Designing a minibinder against a helix-turn-helix protein

The target was a helix-turn-helix domain-containing protein from Pseudomonadota, or possibly one domain of it.

Target sequence: MTTQKIVHLPTPAEVEQAKASGRTLSKYADADRVKLSLRGSNGETDELVLPGQVLQILLDVLSEISKGNAISLIPHHQEISTQEAANLLNVSRPFLVGLLEKDEIPFRKVGTHRRVLLTDVLAYRDSTKQQRTEALDELAALSQEMDMGY

Starting binder, 92 residues: GFLELHEILKTLLELMKKYPKDAGKYFKIGISLLIQVPSLDGASFVLRVIHEMVKVQFKINKEYVKKTLKILIKVYPDNEDVIKLYNEFMSR

The site lay mainly along a target helix carrying Ala135, Leu136, Leu139, Leu142 and Met146, against which binder helices 2 and 4 rested. Binder loops also reached target Val91, Phe95 and Lys102. All structures and outcomes here were predicted rather than measured, and real binding may differ. Each step changed the best binder so far, called the incumbent.

Step 1. Changing aspartate 78 to glutamine scored far below the starting design. Binder Asp78, in a loop, had formed a salt bridge with target Lys102, and with the neutral amide the binder could not be placed reliably. The charge pair probably helped anchor it.

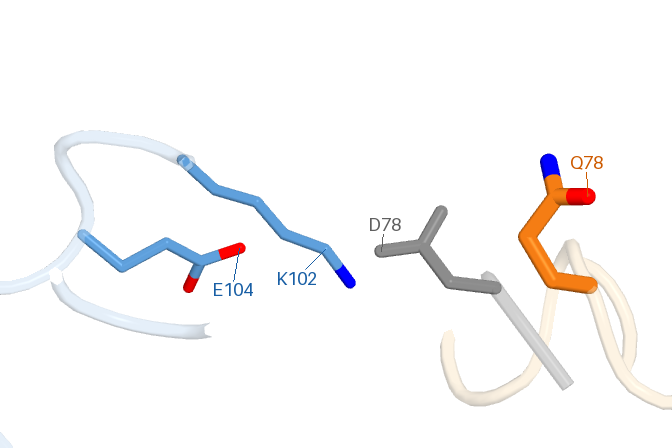
Aspartate 78 (gray) to glutamine (orange), overlaid on the earlier pose, with target Lys102 and Glu104 in blue. Throughout, dashed lines are the polar contacts of just the one model drawn; some don't hold up in repeat predictions, and the text doesn't count them.

Step 2. Glutamate 80 to lysine was predicted to strengthen binding and gave a new incumbent. Neither side chain at this helix 5 position touched the target consistently, so the contacts did not explain the gain.

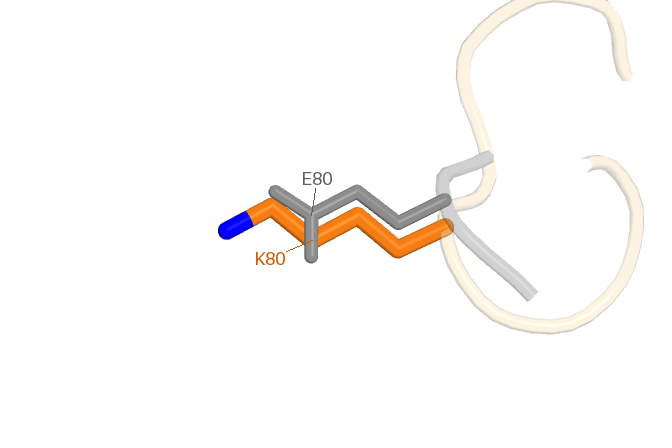
Glutamate 80 to lysine, with no target residue near enough to draw.

Step 3. Glutamine 36 to glutamate, with lysine 62 to proline, scored below the incumbent. In helix 2, Gln36 had rested against target Leu136, whereas Glu36 only grazed it and Arg132. Position 62 made no lasting contact either way, though proline can disturb a helix. A new hydrogen bond from binder Tyr64 to target Ser143 did not rescue the pair.

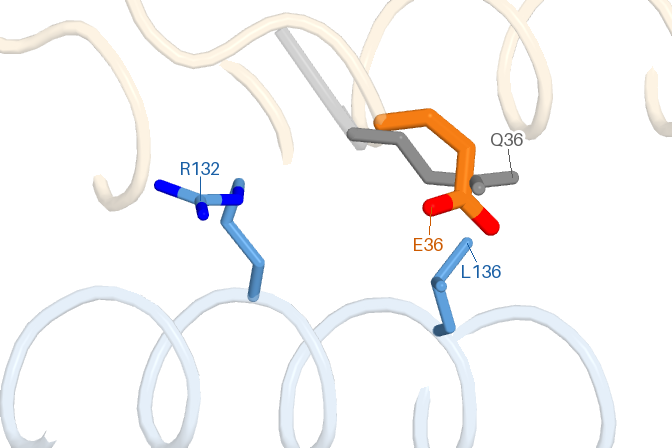
Glutamine 36 to glutamate, beside target Arg132 and Leu136.

Step 4. Glutamine 36 to glutamate alone was also predicted to weaken binding. Contact with target Leu136 faded again, this time without the proline. A charged group may have been poorly suited to the edge of a hydrophobic patch, even with target Arg132 nearby.

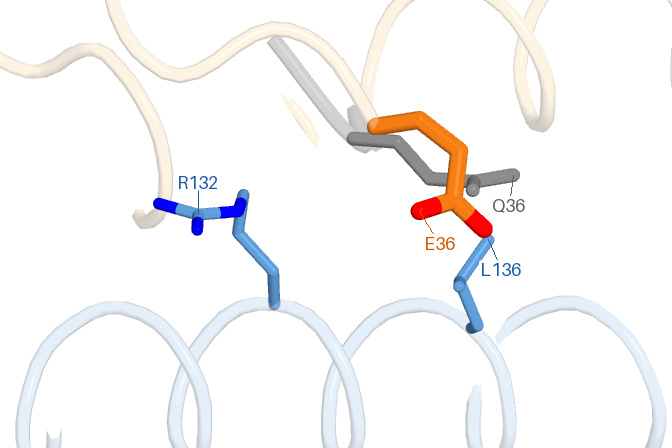
Glutamine 36 to glutamate as a single change, with target Arg132 and Leu136.

Step 5. Isoleucine 35 to tyrosine, tyrosine 64 to threonine and aspartate 78 to glutamine together scored far below the incumbent. Binder Ile35 had nestled among target Arg132, Ala135 and Leu136, and Tyr64, in helix 4, had covered target Leu142 and Met146. No dependable arrangement of the complex emerged. Losing Asp78 had done that alone in step 1, so the other changes could not be judged.

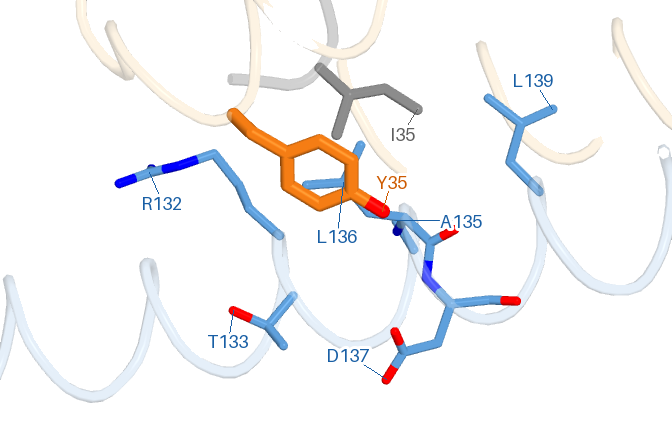
Isoleucine 35 to tyrosine, overlaid on the earlier pose near target Arg132, Ala135, Leu136 and Leu139.

Step 6. Valine 37 to alanine, with glutamine 57 to methionine, scored above the incumbent, and both were kept. Loop residue 37 still only brushed target Arg132, while Met57 in helix 3 began to graze target Met148. Binder Pro38 settled against target Asn90 and Val91, and Tyr64 gained a hydrogen bond to target Ser143, although Gln36 left target Leu136. The smaller alanine may have let the loop shift, but neither change was tested alone.

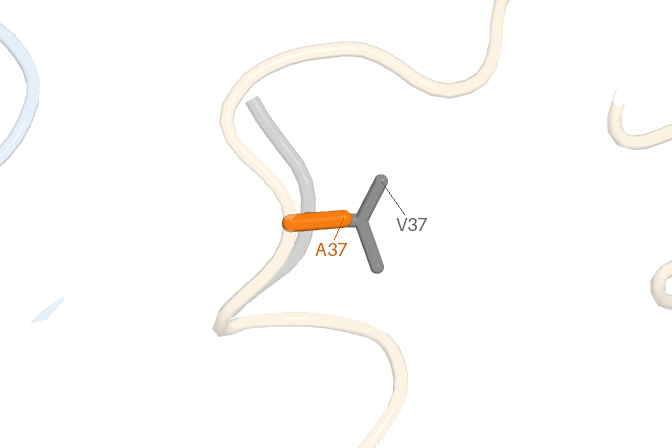
Valine 37 to alanine, with no target residue in drawing range.

Step 7. Lysine 28 to histidine, tyrosine 76 to histidine and serine 91 to alanine were jointly predicted to strengthen binding and were carried forward. In helix 2, Lys28 had lain against target Leu139, Ala140 and Ser143. His28 gave up Ala140, reached target Tyr150 and hydrogen-bonded to Ser143. Binder position 76 lost a faint contact with target Arg132, and position 91 still had no steady partner. Binder Ile35, Gln36 and Met57 gained packing against target Leu139, Leu136 and Met148 respectively, while Pro38 lost its new contacts. His28 was a plausible contributor, though its share was not isolated.

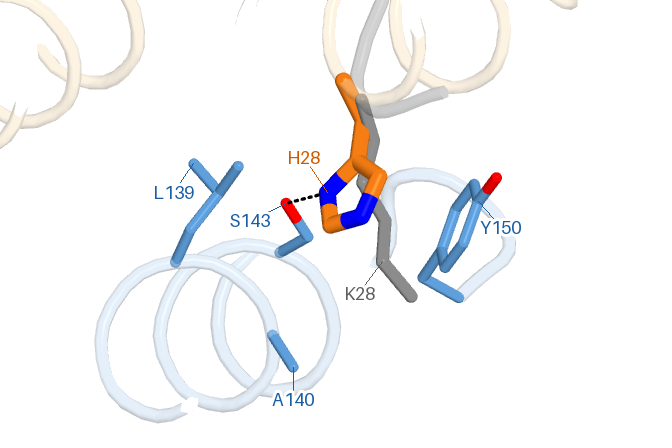
Lysine 28 to histidine, with target Leu139, Ala140, Ser143 and Tyr150.

Step 8. Returning lysine 80 to glutamate scored about level with the incumbent, so Lys80 stayed. Neither residue engaged the target, although binder His28 picked up target Ala140. The advantage seen in step 2 apparently depended on the surrounding sequence.

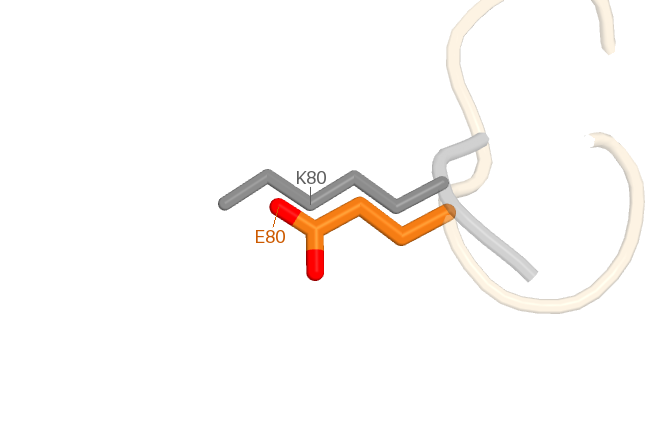
Lysine 80 to glutamate, with no target residue close enough to show.

Step 9. Isoleucine 35 to methionine, with tyrosine 64 to valine, was predicted to weaken binding greatly. Met35 kept target Ala135 and Leu136 but lost Arg132 and Leu139. Tyr64 had spanned target Leu142, Ser143, Met146 and Met148, whereas the short valine reached only Met146 and offered no hydrogen bond. The incumbent's backbone hydrogen bond between binder Lys25 and target Met148 also vanished. Thinner packing from both helices probably mattered.

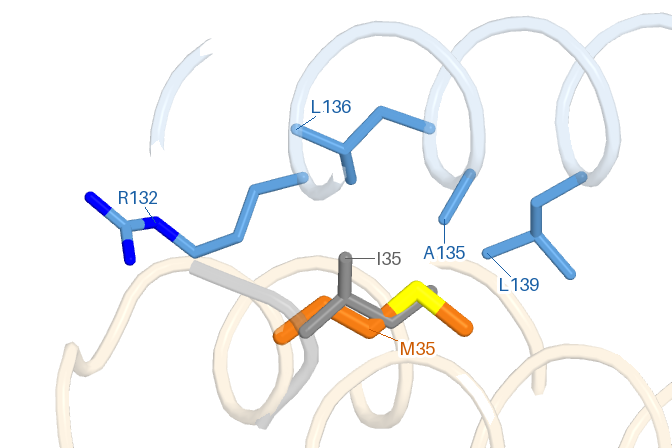
Isoleucine 35 to methionine, among target Arg132, Ala135, Leu136 and Leu139.

Step 10. Histidine 28 to leucine, isoleucine 35 to leucine and tyrosine 64 to isoleucine scored below the incumbent. All three new side chains still met the target helix, but both hydrogen bonds to its Ser143 were gone, and Leu35 missed target Arg132. Target Met148 lost binder Lys25, Met57, Asn61 and residue 64 as partners. Hydrophobic character alone seemed insufficient here.

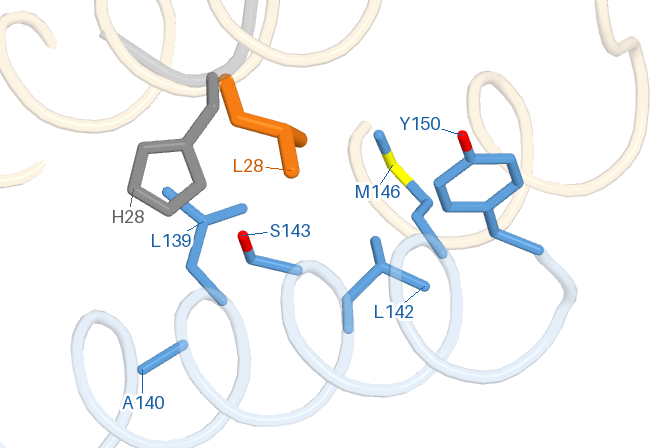
Histidine 28 to leucine, near target Leu139, Ser143, Met146 and Tyr150.

Step 11. Serine 32 to isoleucine was predicted to weaken binding. Ser32, in helix 2, had only skimmed target Leu136 and Leu139. Isoleucine pressed against Leu136, but binder Thr68 lost its contact with Leu139, suggesting that the added bulk disturbed neighboring packing.

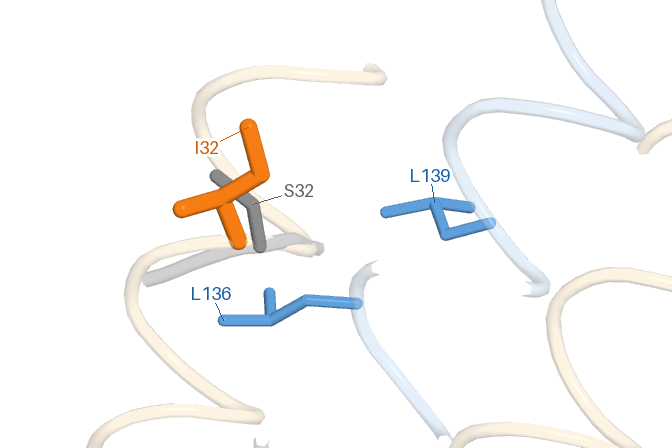
Serine 32 to isoleucine, beside target Leu136 and Leu139.

Step 12. With asparagine 61 changed to tyrosine and threonine 68 to tryptophan, the design scored below the incumbent. Loop residue 61 switched from target Met148 to Met146. In helix 4, Trp68 merely brushed target Leu139 and Leu142, where threonine had sat against Leu139. Binder Lys25 also lost its backbone bond. One or both rings may have been too large.

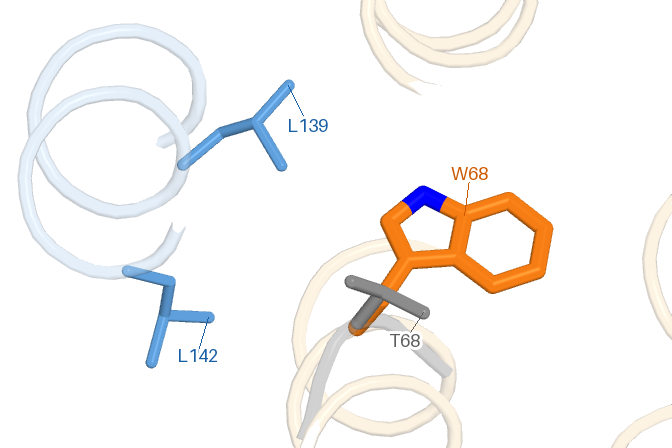
Threonine 68 to tryptophan, with target Leu139 and Leu142.

Step 13. Isoleucine 35 to tryptophan scored below the incumbent. Isoleucine had fitted among target Arg132, Ala135, Leu136 and Leu139, but tryptophan made only glancing contact with Arg132 and Leu136. This surface appeared to suit a compact, branched side chain better than a broad ring.

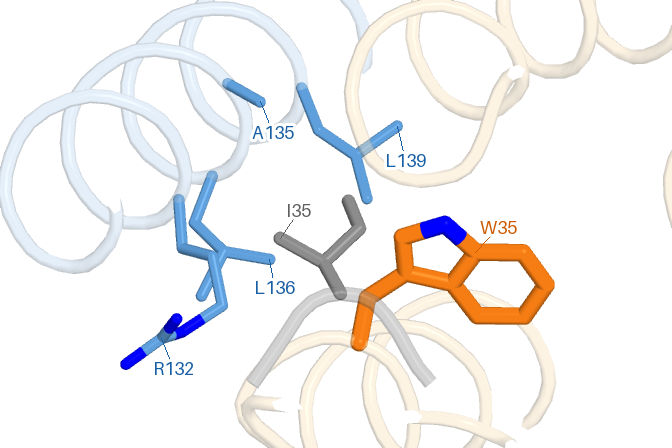
Isoleucine 35 to tryptophan, among target Arg132, Ala135, Leu136 and Leu139.

Step 14. On its own, histidine 28 to leucine was predicted to weaken binding. Leucine retained the packing against target Leu139, Ser143 and Tyr150 but could not hydrogen-bond to Ser143. With no other contact altered, that bond was the likeliest source of histidine's advantage.

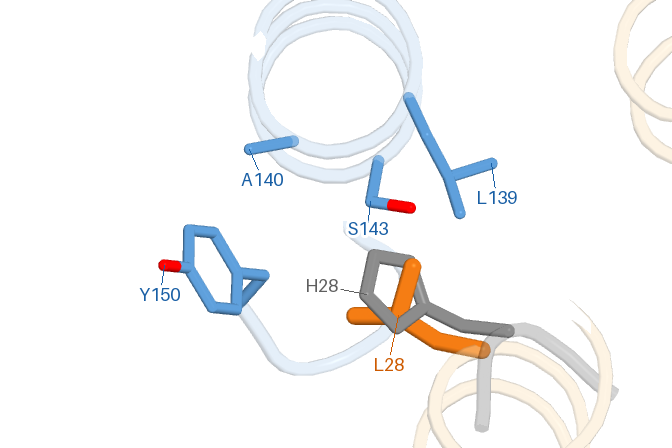
Histidine 28 to leucine, with target Leu139, Ala140, Ser143 and Tyr150.

Step 15. Lysine 25 to histidine, isoleucine 31 to leucine and threonine 68 to arginine scored far below the incumbent. In helix 2, His25 lost the backbone bond to target Met148 and scarcely reached Tyr150, where lysine had packed. Leu31 and Arg68 both kept target Leu139, and Arg68 added Leu142, but binder Ile35 lost target Ala135 and Leu139. A long, charged side chain among leucines may have been costly, though the three effects could not be separated.

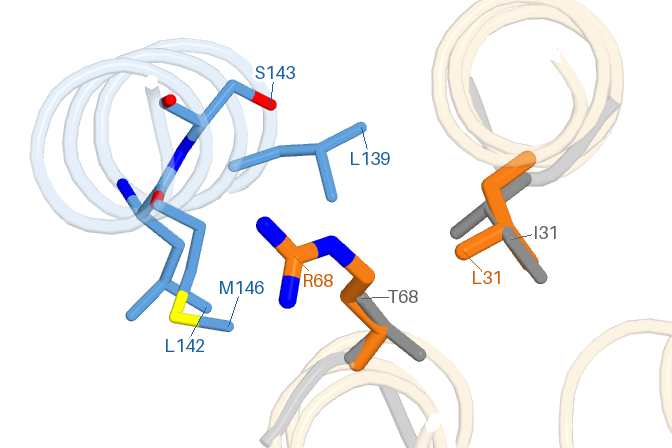
Threonine 68 to arginine and isoleucine 31 to leucine, with target Leu139, Leu142, Ser143 and Met146.

Step 16. Histidine 28 to leucine, serine 32 to aspartate and serine 39 to arginine were predicted to weaken binding sharply. The binder had no reliable placement, leaving its new contacts unknown. Beyond the cost of Leu28 seen earlier, charges may have been unwelcome where Ser32 had bordered target Leu136 and Leu139, and where loop residue Ser39 had lain against target Val91 and Phe95.

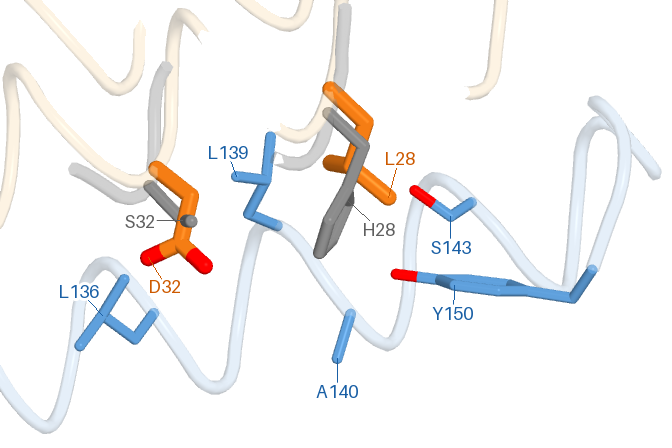
Histidine 28 to leucine and serine 32 to aspartate, near target Leu136, Leu139, Ser143 and Tyr150.

The best design was the incumbent from step 7, which scored far above the start and had a confidently predicted interface. It carried His28, Ala37, Met57, His76, Lys80 and Ala91.

Final sequence: GFLELHEILKTLLELMKKYPKDAGKYFHIGISLLIQAPSLDGASFVLRVIHEMVKVMFKINKEYVKKTLKILIKVHPDNKDVIKLYNEFMAR

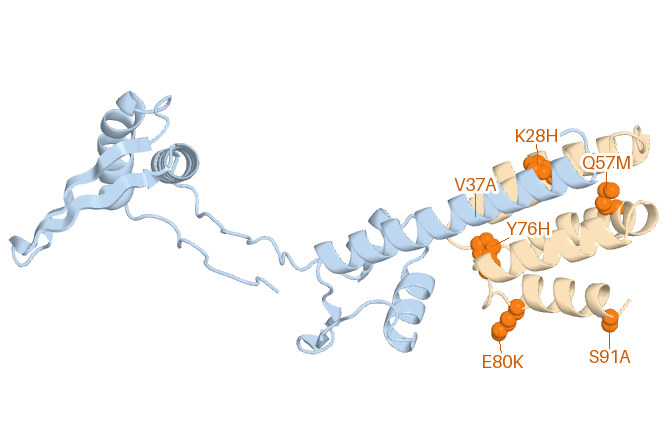
The final complex, with the target pale blue, the binder pale orange and side chains differing from the start as orange spheres.

The predictions favored compact side chains against the target's hydrophobic helix: binder Ile31, Ile35, Thr68 and Ile71 surrounded target Leu139, with a small Ser32 and a neutral Gln36 alongside. At binder positions 28 and 64 they favored rings that could both pack and hydrogen-bond to target Ser143, with the cleaner evidence for His28. At the edges, binder Lys25 held target Met148 and Tyr150, and an acidic residue 78 paired with target Lys102. The clearest things to avoid were neutralizing Asp78, removing the hydrogen bond at 28, adding bulk at 32 or 35, and placing an acid at 36. Shrinking Tyr64 and enlarging Thr68 also fared poorly, but were tried only alongside other changes.